Biochemist: The target is a bacterial DUF4242 domain-containing protein: MQVYMVERSLKGIQMNDLAAAQKRAISTGVEMTQAGIPVRYIRSTFAPDSGRCMCLFEANDAEQVKKLNETANIPFDNIVPALDLTP

The starting nanobody, numbered sequentially along its chain, is: QVQLVESGGGLVQPGGSLRLSCVASGFTFSPSLNVTMGWFRQAPGKEREGLSLINSRTGSPTSYSDSVKGRFTISRDNAKNTVYLQMNSLKPEDTAVYYCVAFLAYPDPVKAYWGQGTQVTVSS

Predicted starting complex, target first:
């Protein structure tokens, strides 16, 4: 399993729509993993003024992350391998 | 009530082809519903493997698992509420129960619905 970063442009998104999108990312990851495609949502950072959103996922490859985002109906600009650097 | 019914499985020789069908009921493919359907398989003694998915809103297939890439093709017919899996160049390693799965985002949270499965056996 490796970490991937999903970059998104969500300028103007309402906070309840953002929260709903996050819930969909979480539940889609759980359902896909239980079905046999290991992928999960880790966390996001979101800058409200610009709408920049960076979301971290853990998966076996980037295509699984792409499948999750299509299933969850969450727009994205790109998906790149990443490192989740924590304190 | 959501139902998925697979058909088209059976016994086939190595190198042969099969076309699986999955007819969905209890929902329709529409952009506002946002349904993802796809094919999974499970061989005896092995974990389930996701093969490919297709989304009702975008209409494009997703990537295929490495084990079937170049040999299997997913497609759909929205008017018939049906998803297909064309399986070519079949190998004994493709022997498994093939499941149609639908991921529905309504009601939240996203939930997976499974068909009964159809057996595919590839042997000499």
């Amino acid at each position: 399993m490796q970490v991937y970063m999903v970059e998104r442009s969500l300028k103007g998104i309402q906070m309840n729509d953002l929260a709903a999108a996050q819930k969909r990312a979480i539940s889609t990851g759980v359902e896909m993993t239980q079905a046999g495609i290991p992928v999960r949502y880790i966390r996001s950072t979101f800058a409200p003024d610009s709408g920049r959103c960076m979301c971290l996922f853990e998966a076996n490859d980037a295509e699984q992350v792409k499948k999750l985002n299509e299933t969850a109906n969450i727009p994205f600009d790109n998906i790149v391998p990443a490192l989740d650097l924590t304190p | 009530q959501v139902q998925l019914v697979e058909s088209g499985g059976g016994l086939v020789q190595p190198g042969g082809s099969l076309r699986l069908s999955c007819v969905a009921s209890g929902f329709t493919f529409s952009p506002s519903l946002n349904v993802t359907m796809g094919w999974f398989r499970q061989a005896p003694g092995k974990e389930r493997e996701g093969l490919s998915l297709i989304n009702s809103r975008t209409g494009s297939p997703t990537s295929y698992s490495d084990s079937v890439k170049g040999r299997f093709t997913i497609s759909r017919d929205n008017a018939k509420n049906t998803v297909y899996l064309q399986m070519n160049s079949l190998k004994p390693e493709d022997t498994a129960v093939y499941y149609c799965v639908a991921f529905l985002a309504y009601p939240d949270p996203v939930k997976a619905y499974w068909g009964q499965g159809t057996q595919v056996t590839v042997s000499s």

Structural biologist: All structures here are computer models, and the effects on binding are predicted from them, not measured.

Biochemist: What does T36→S do in the nanobody's CDR1?

Structural biologist: The modelled interaction gets weaker. T36 hydrogen-bonds to target T71 and packs against it, whereas the serine candidate has no reliable placement. Serine keeps the hydroxyl, so the missing methyl group probably matters.

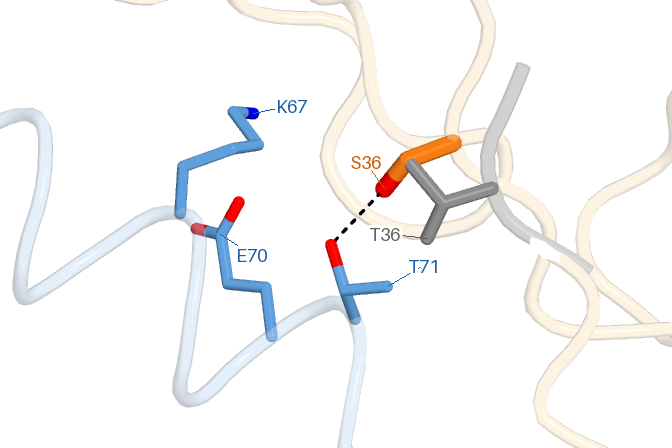
T36→S, with the old side chain gray, the new one orange, and target K67, E70 and T71 blue. In every panel, a dashed line is a polar contact in that particular model; the discussion ignores those that don't recur across predictions.

Biochemist: What about T36→V, N55→Y and R57→Y together?

Structural biologist: They weaken the modelled interaction. Valine cannot make T36's hydrogen bond. In CDR2, N55 grazes target E70 and T71, and R57 hydrogen-bonds to target N73. The replacements' contacts are uncertain, and no single edit can be blamed.

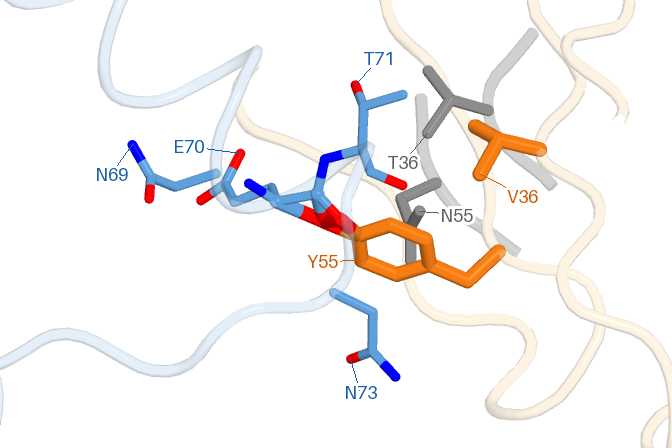
N55→Y and T36→V beside target N69, E70, T71 and N73.

Biochemist: And N34→H in CDR1?

Structural biologist: The predicted interaction is weaker. N34 hydrogen-bonds to the backbone of target T71. A bulkier ring may not fit there, though this candidate gives no dependable structure to check.

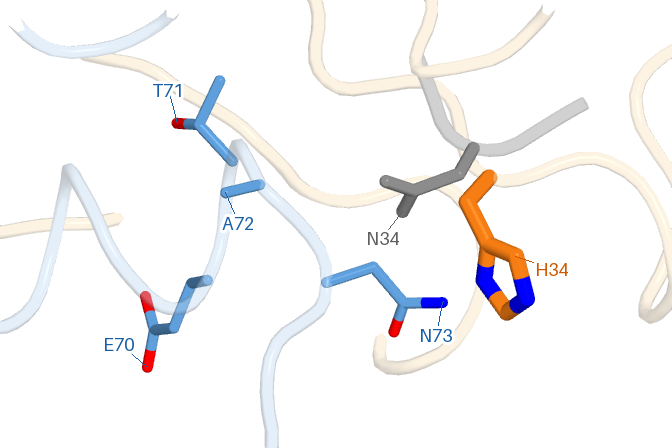
N34→H with target E70, T71, A72 and N73.

Biochemist: How does N55→Q fare?

Structural biologist: It weakens the modelled interaction and leaves the binding arrangement uncertain. N55 only brushes target E70 and T71, so its contacts don't explain this.

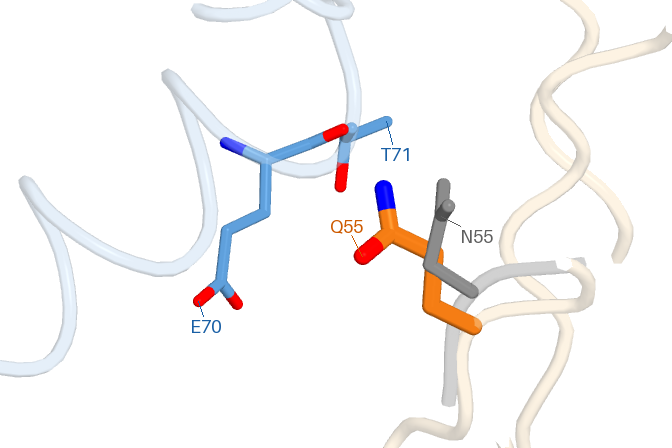
N55→Q near target E70 and T71.

Biochemist: What happens with N34→E?

Structural biologist: The computed interaction weakens, with no settled placement. Glutamate's charged side chain cannot donate a hydrogen bond, which the backbone of target T71 may require.

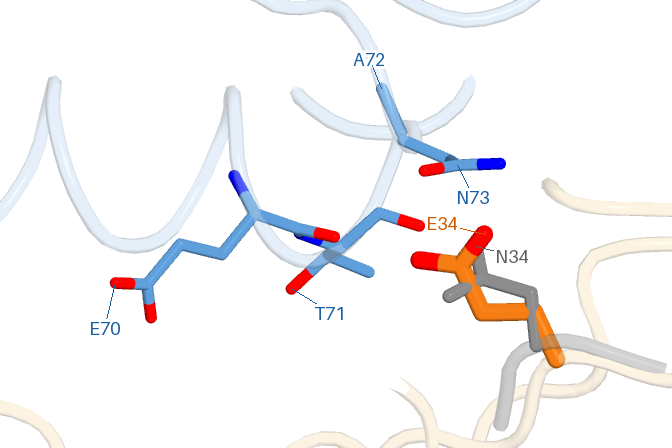
N34→E laid onto the earlier design's pose, with target E70 through N73.

Biochemist: And L53→E in CDR2?

Structural biologist: Predicted binding gets weaker, so the starting sequence remains the working design. L53 rests against target I37 and K67. Glutamate could in principle pair with the lysine, but no trustworthy arrangement emerges; this partly greasy patch probably disfavors a charge.

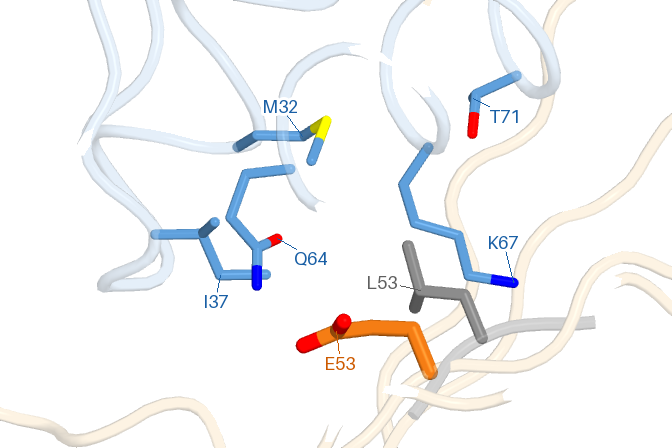
L53→E among target M32, I37, Q64, K67 and T71.

Biochemist: What does F103→L do in CDR3?

Structural biologist: The modelled interaction gets much stronger, and this becomes the working design. F103 packs against target E31, M32, A35 and T71; leucine keeps only T71. Elsewhere, binder G50 gains a backbone hydrogen bond with target G36, binder L53 reaches target M32, and binder S63 bonds to target D61, while binder F40, A112 and W114 give up contacts. The smaller side chain may let the nanobody settle more comfortably.

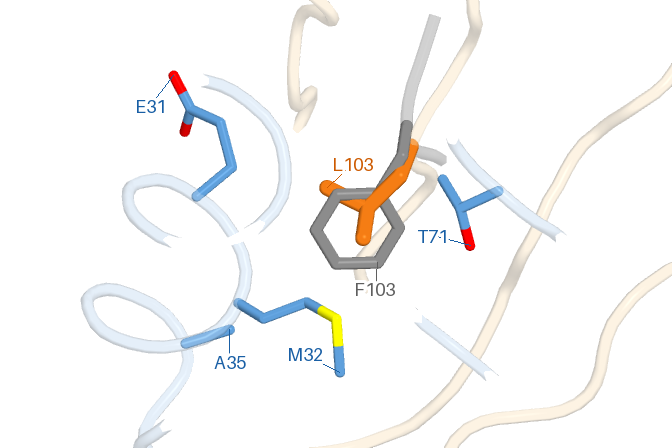
F103→L with target E31, M32, A35 and T71.

Biochemist: How about L53→F, P109→A and A112→H?

Structural biologist: Together they make the predicted interaction much weaker. In the working design, L53 touches target M32, I37 and K67, P109 target S27, and A112 target E31. The new rings might crowd the interface, but their placement is unclear and the edits' effects are inseparable.

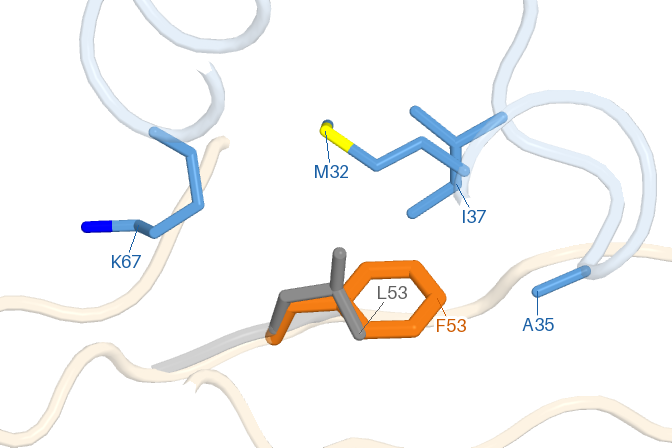
L53→F laid onto the earlier design's pose, with target M32, A35, I37 and K67.

Biochemist: And R57→K, T58→S and A112→S?

Structural biologist: The modelled interaction strengthens, and all three carry forward. In CDR2, K57 loses arginine's bond to target N73, while S58 keeps threonine's hydrogen bond to target E70 without its packing. In CDR3, S112 adds a hydrogen bond to target E31, which binder L103 now touches too. A small hydroxyl suits that carboxylate, but no candidate isolates its contribution.

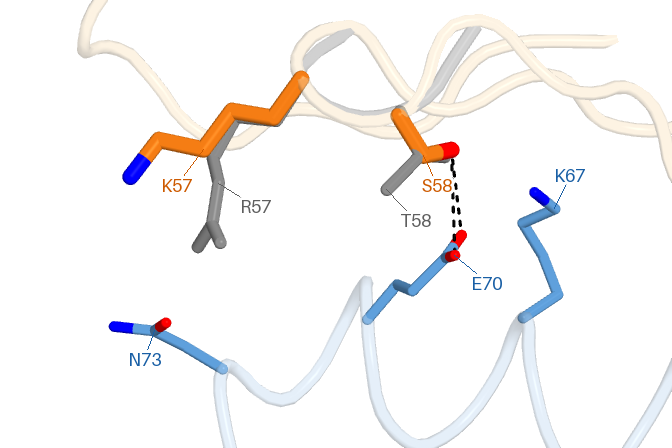
T58→S and R57→K beside target K67, E70 and N73.

Biochemist: What comes of N55→Q, V101→W and V110→W?

Structural biologist: A much weaker modelled interaction. N55 by now packs against target K67 and E70, and V101 skims target A35. V110 lies against target R24, S27 and T28, its backbone bonded to that serine. The candidate cannot be placed reliably. The tryptophans may be too large, although N55→Q is also unfavorable alone in the starting design.

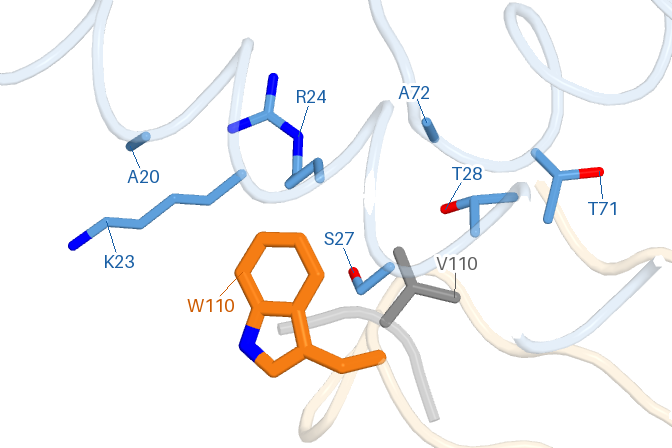
V110→W with target residues including R24, S27 and T28.

Biochemist: What about A105→P in CDR3?

Structural biologist: Predicted binding weakens sharply, with no clear docking arrangement. A105 hardly meets target R24 and T71, so contacts explain little; proline may distort the loop.

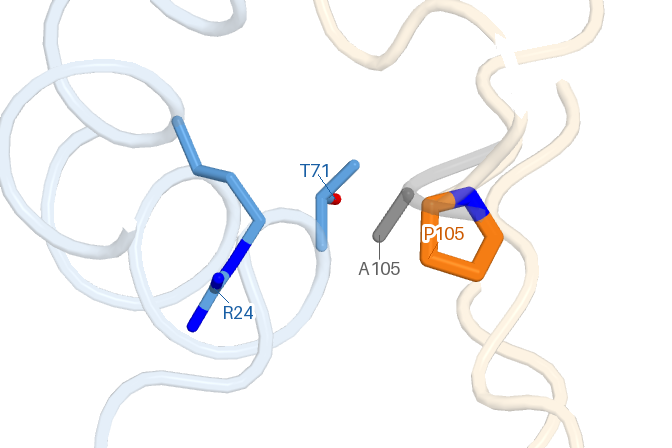
A105→P laid onto the earlier design's pose, near target R24 and T71.

Biochemist: And its neighbor, Y106→G?

Structural biologist: The modelled interaction is essentially unchanged, and the working design keeps tyrosine. Glycine makes no lasting contact, dropping the hydrogen bond to target N73, and binder D108 loses its salt bridge with target R24. Neither seems essential.

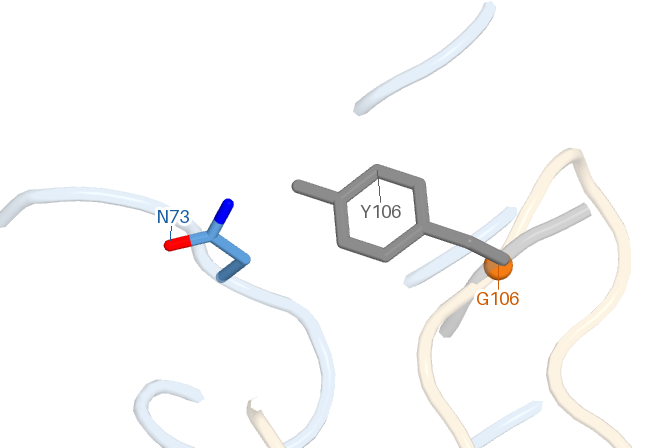
Y106→G beside target N73.

Biochemist: How does N34→D turn out?

Structural biologist: The computed interaction is much weaker. N34 now bonds to the backbone of target E70 and T71; aspartate's contacts are uncertain. It matches asparagine's size but lacks the amide donor. Taken with histidine and glutamate, this suggests the site needs a compact, neutral donor.

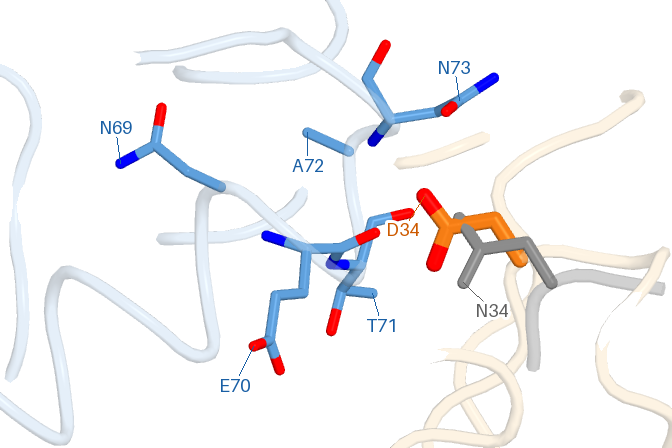
N34→D laid onto the earlier design's pose, with target N69 through N73.

Biochemist: What does S112→N do?

Structural biologist: It greatly weakens the modelled interaction. S112 both touches and hydrogen-bonds to target E31. Asparagine can also donate a bond, but yields no convincing fit, perhaps because it needs more room.

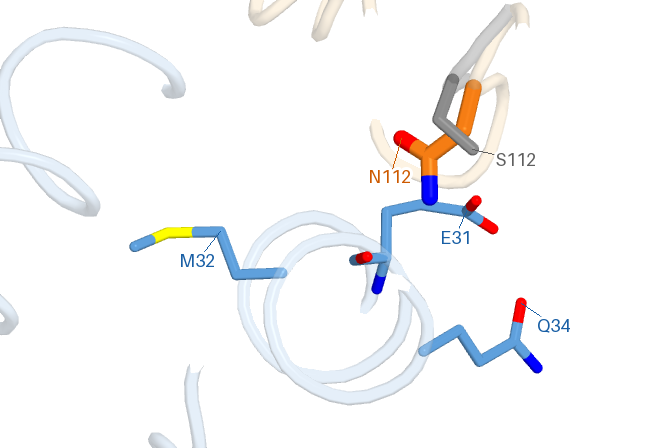
S112→N laid onto the earlier design's pose, with target E31, M32 and Q34.

Biochemist: And S112→K?

Structural biologist: The predicted interaction gets much weaker. Lysine still packs against target E31, forms a salt bridge with it and hydrogen-bonds to target Q34. However, binder L103, V110 and W114 lose their packing against target E31, R24 and Q34, respectively. Accommodating the long side chain apparently costs more than the charge pair returns.

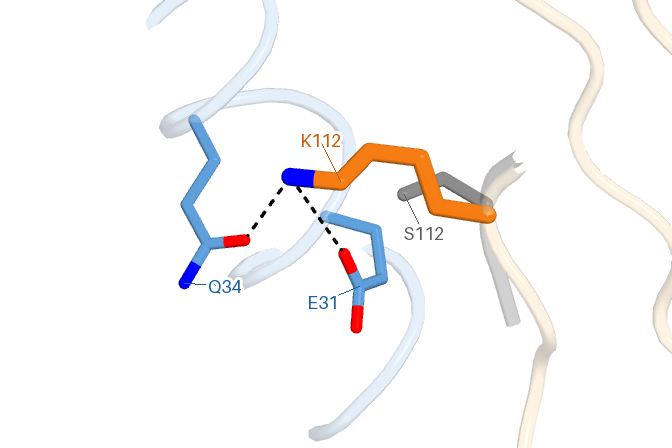
S112→K beside target E31 and Q34.

Biochemist: What happens with P109→Y in CDR3?

Structural biologist: The modelled interaction gets stronger, and the edit joins the working design. Proline only grazes target S27, and tyrosine only grazes target R24 and S27, so the benefit may come from rearranging the loop. Binder P107 gains a backbone hydrogen bond to target R24. Binder D108 trades its packing and salt bridge with that arginine for contact with target A20, and binder V110 stops packing against target S27.

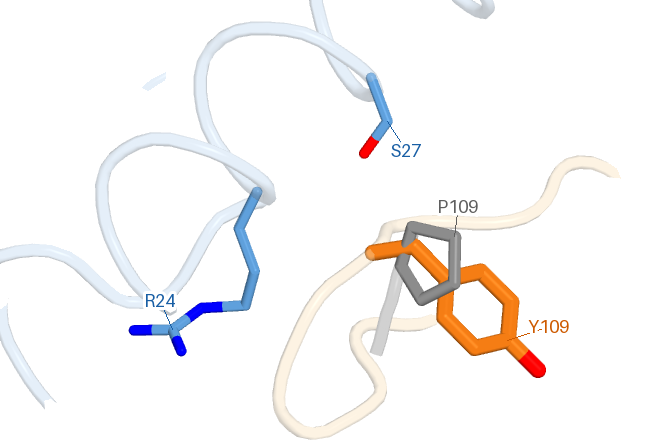
P109→Y near target R24 and S27.

Biochemist: Which design is best overall?

Structural biologist: The one carrying R57→K, T58→S, F103→L, P109→Y and A112→S, whose modelled interaction is much stronger than the starting nanobody's, with a confidently predicted interface: QVQLVESGGGLVQPGGSLRLSCVASGFTFSPSLNVTMGWFRQAPGKEREGLSLINSKSGSPTSYSDSVKGRFTISRDNAKNTVYLQMNSLKPEDTAVYYCVALLAYPDYVKSYWGQGTQVTVSS

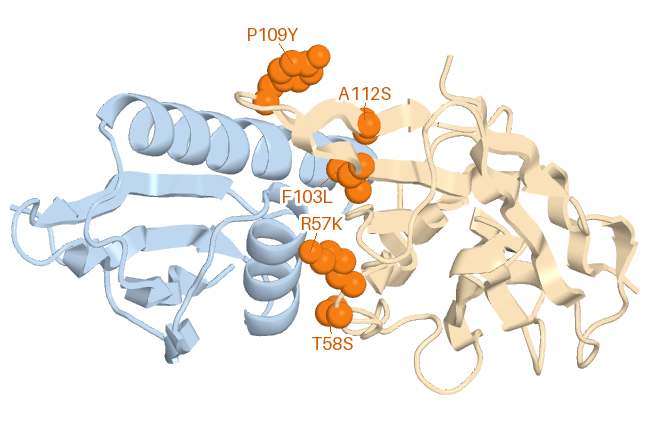
The final complex, with the target pale blue, the binder pale orange and the changed side chains as orange spheres.

Biochemist: So what does this target want from a binder?

Structural biologist: The predictions favor compact polar side chains facing target E70 and T71: the binder's N34 amide, T36 hydroxyl and methyl, and S58 hydroxyl. They favor leucine at binder position 53, against target M32, I37 and K67. The framework contributes too, with R48, G50 and S63 hydrogen-bonding to target Q34, G36 and D61, respectively.

In CDR3, they prefer leucine over phenylalanine at 103 and serine at 112, both against target E31. They also favor tyrosine over proline at 109, with binder V110 retained against target R24 and T28. They disfavor acids or histidine at binder position 34, glutamate at 53, glutamine at 55, proline at 105, and asparagine or lysine at 112, even when that adds a salt bridge.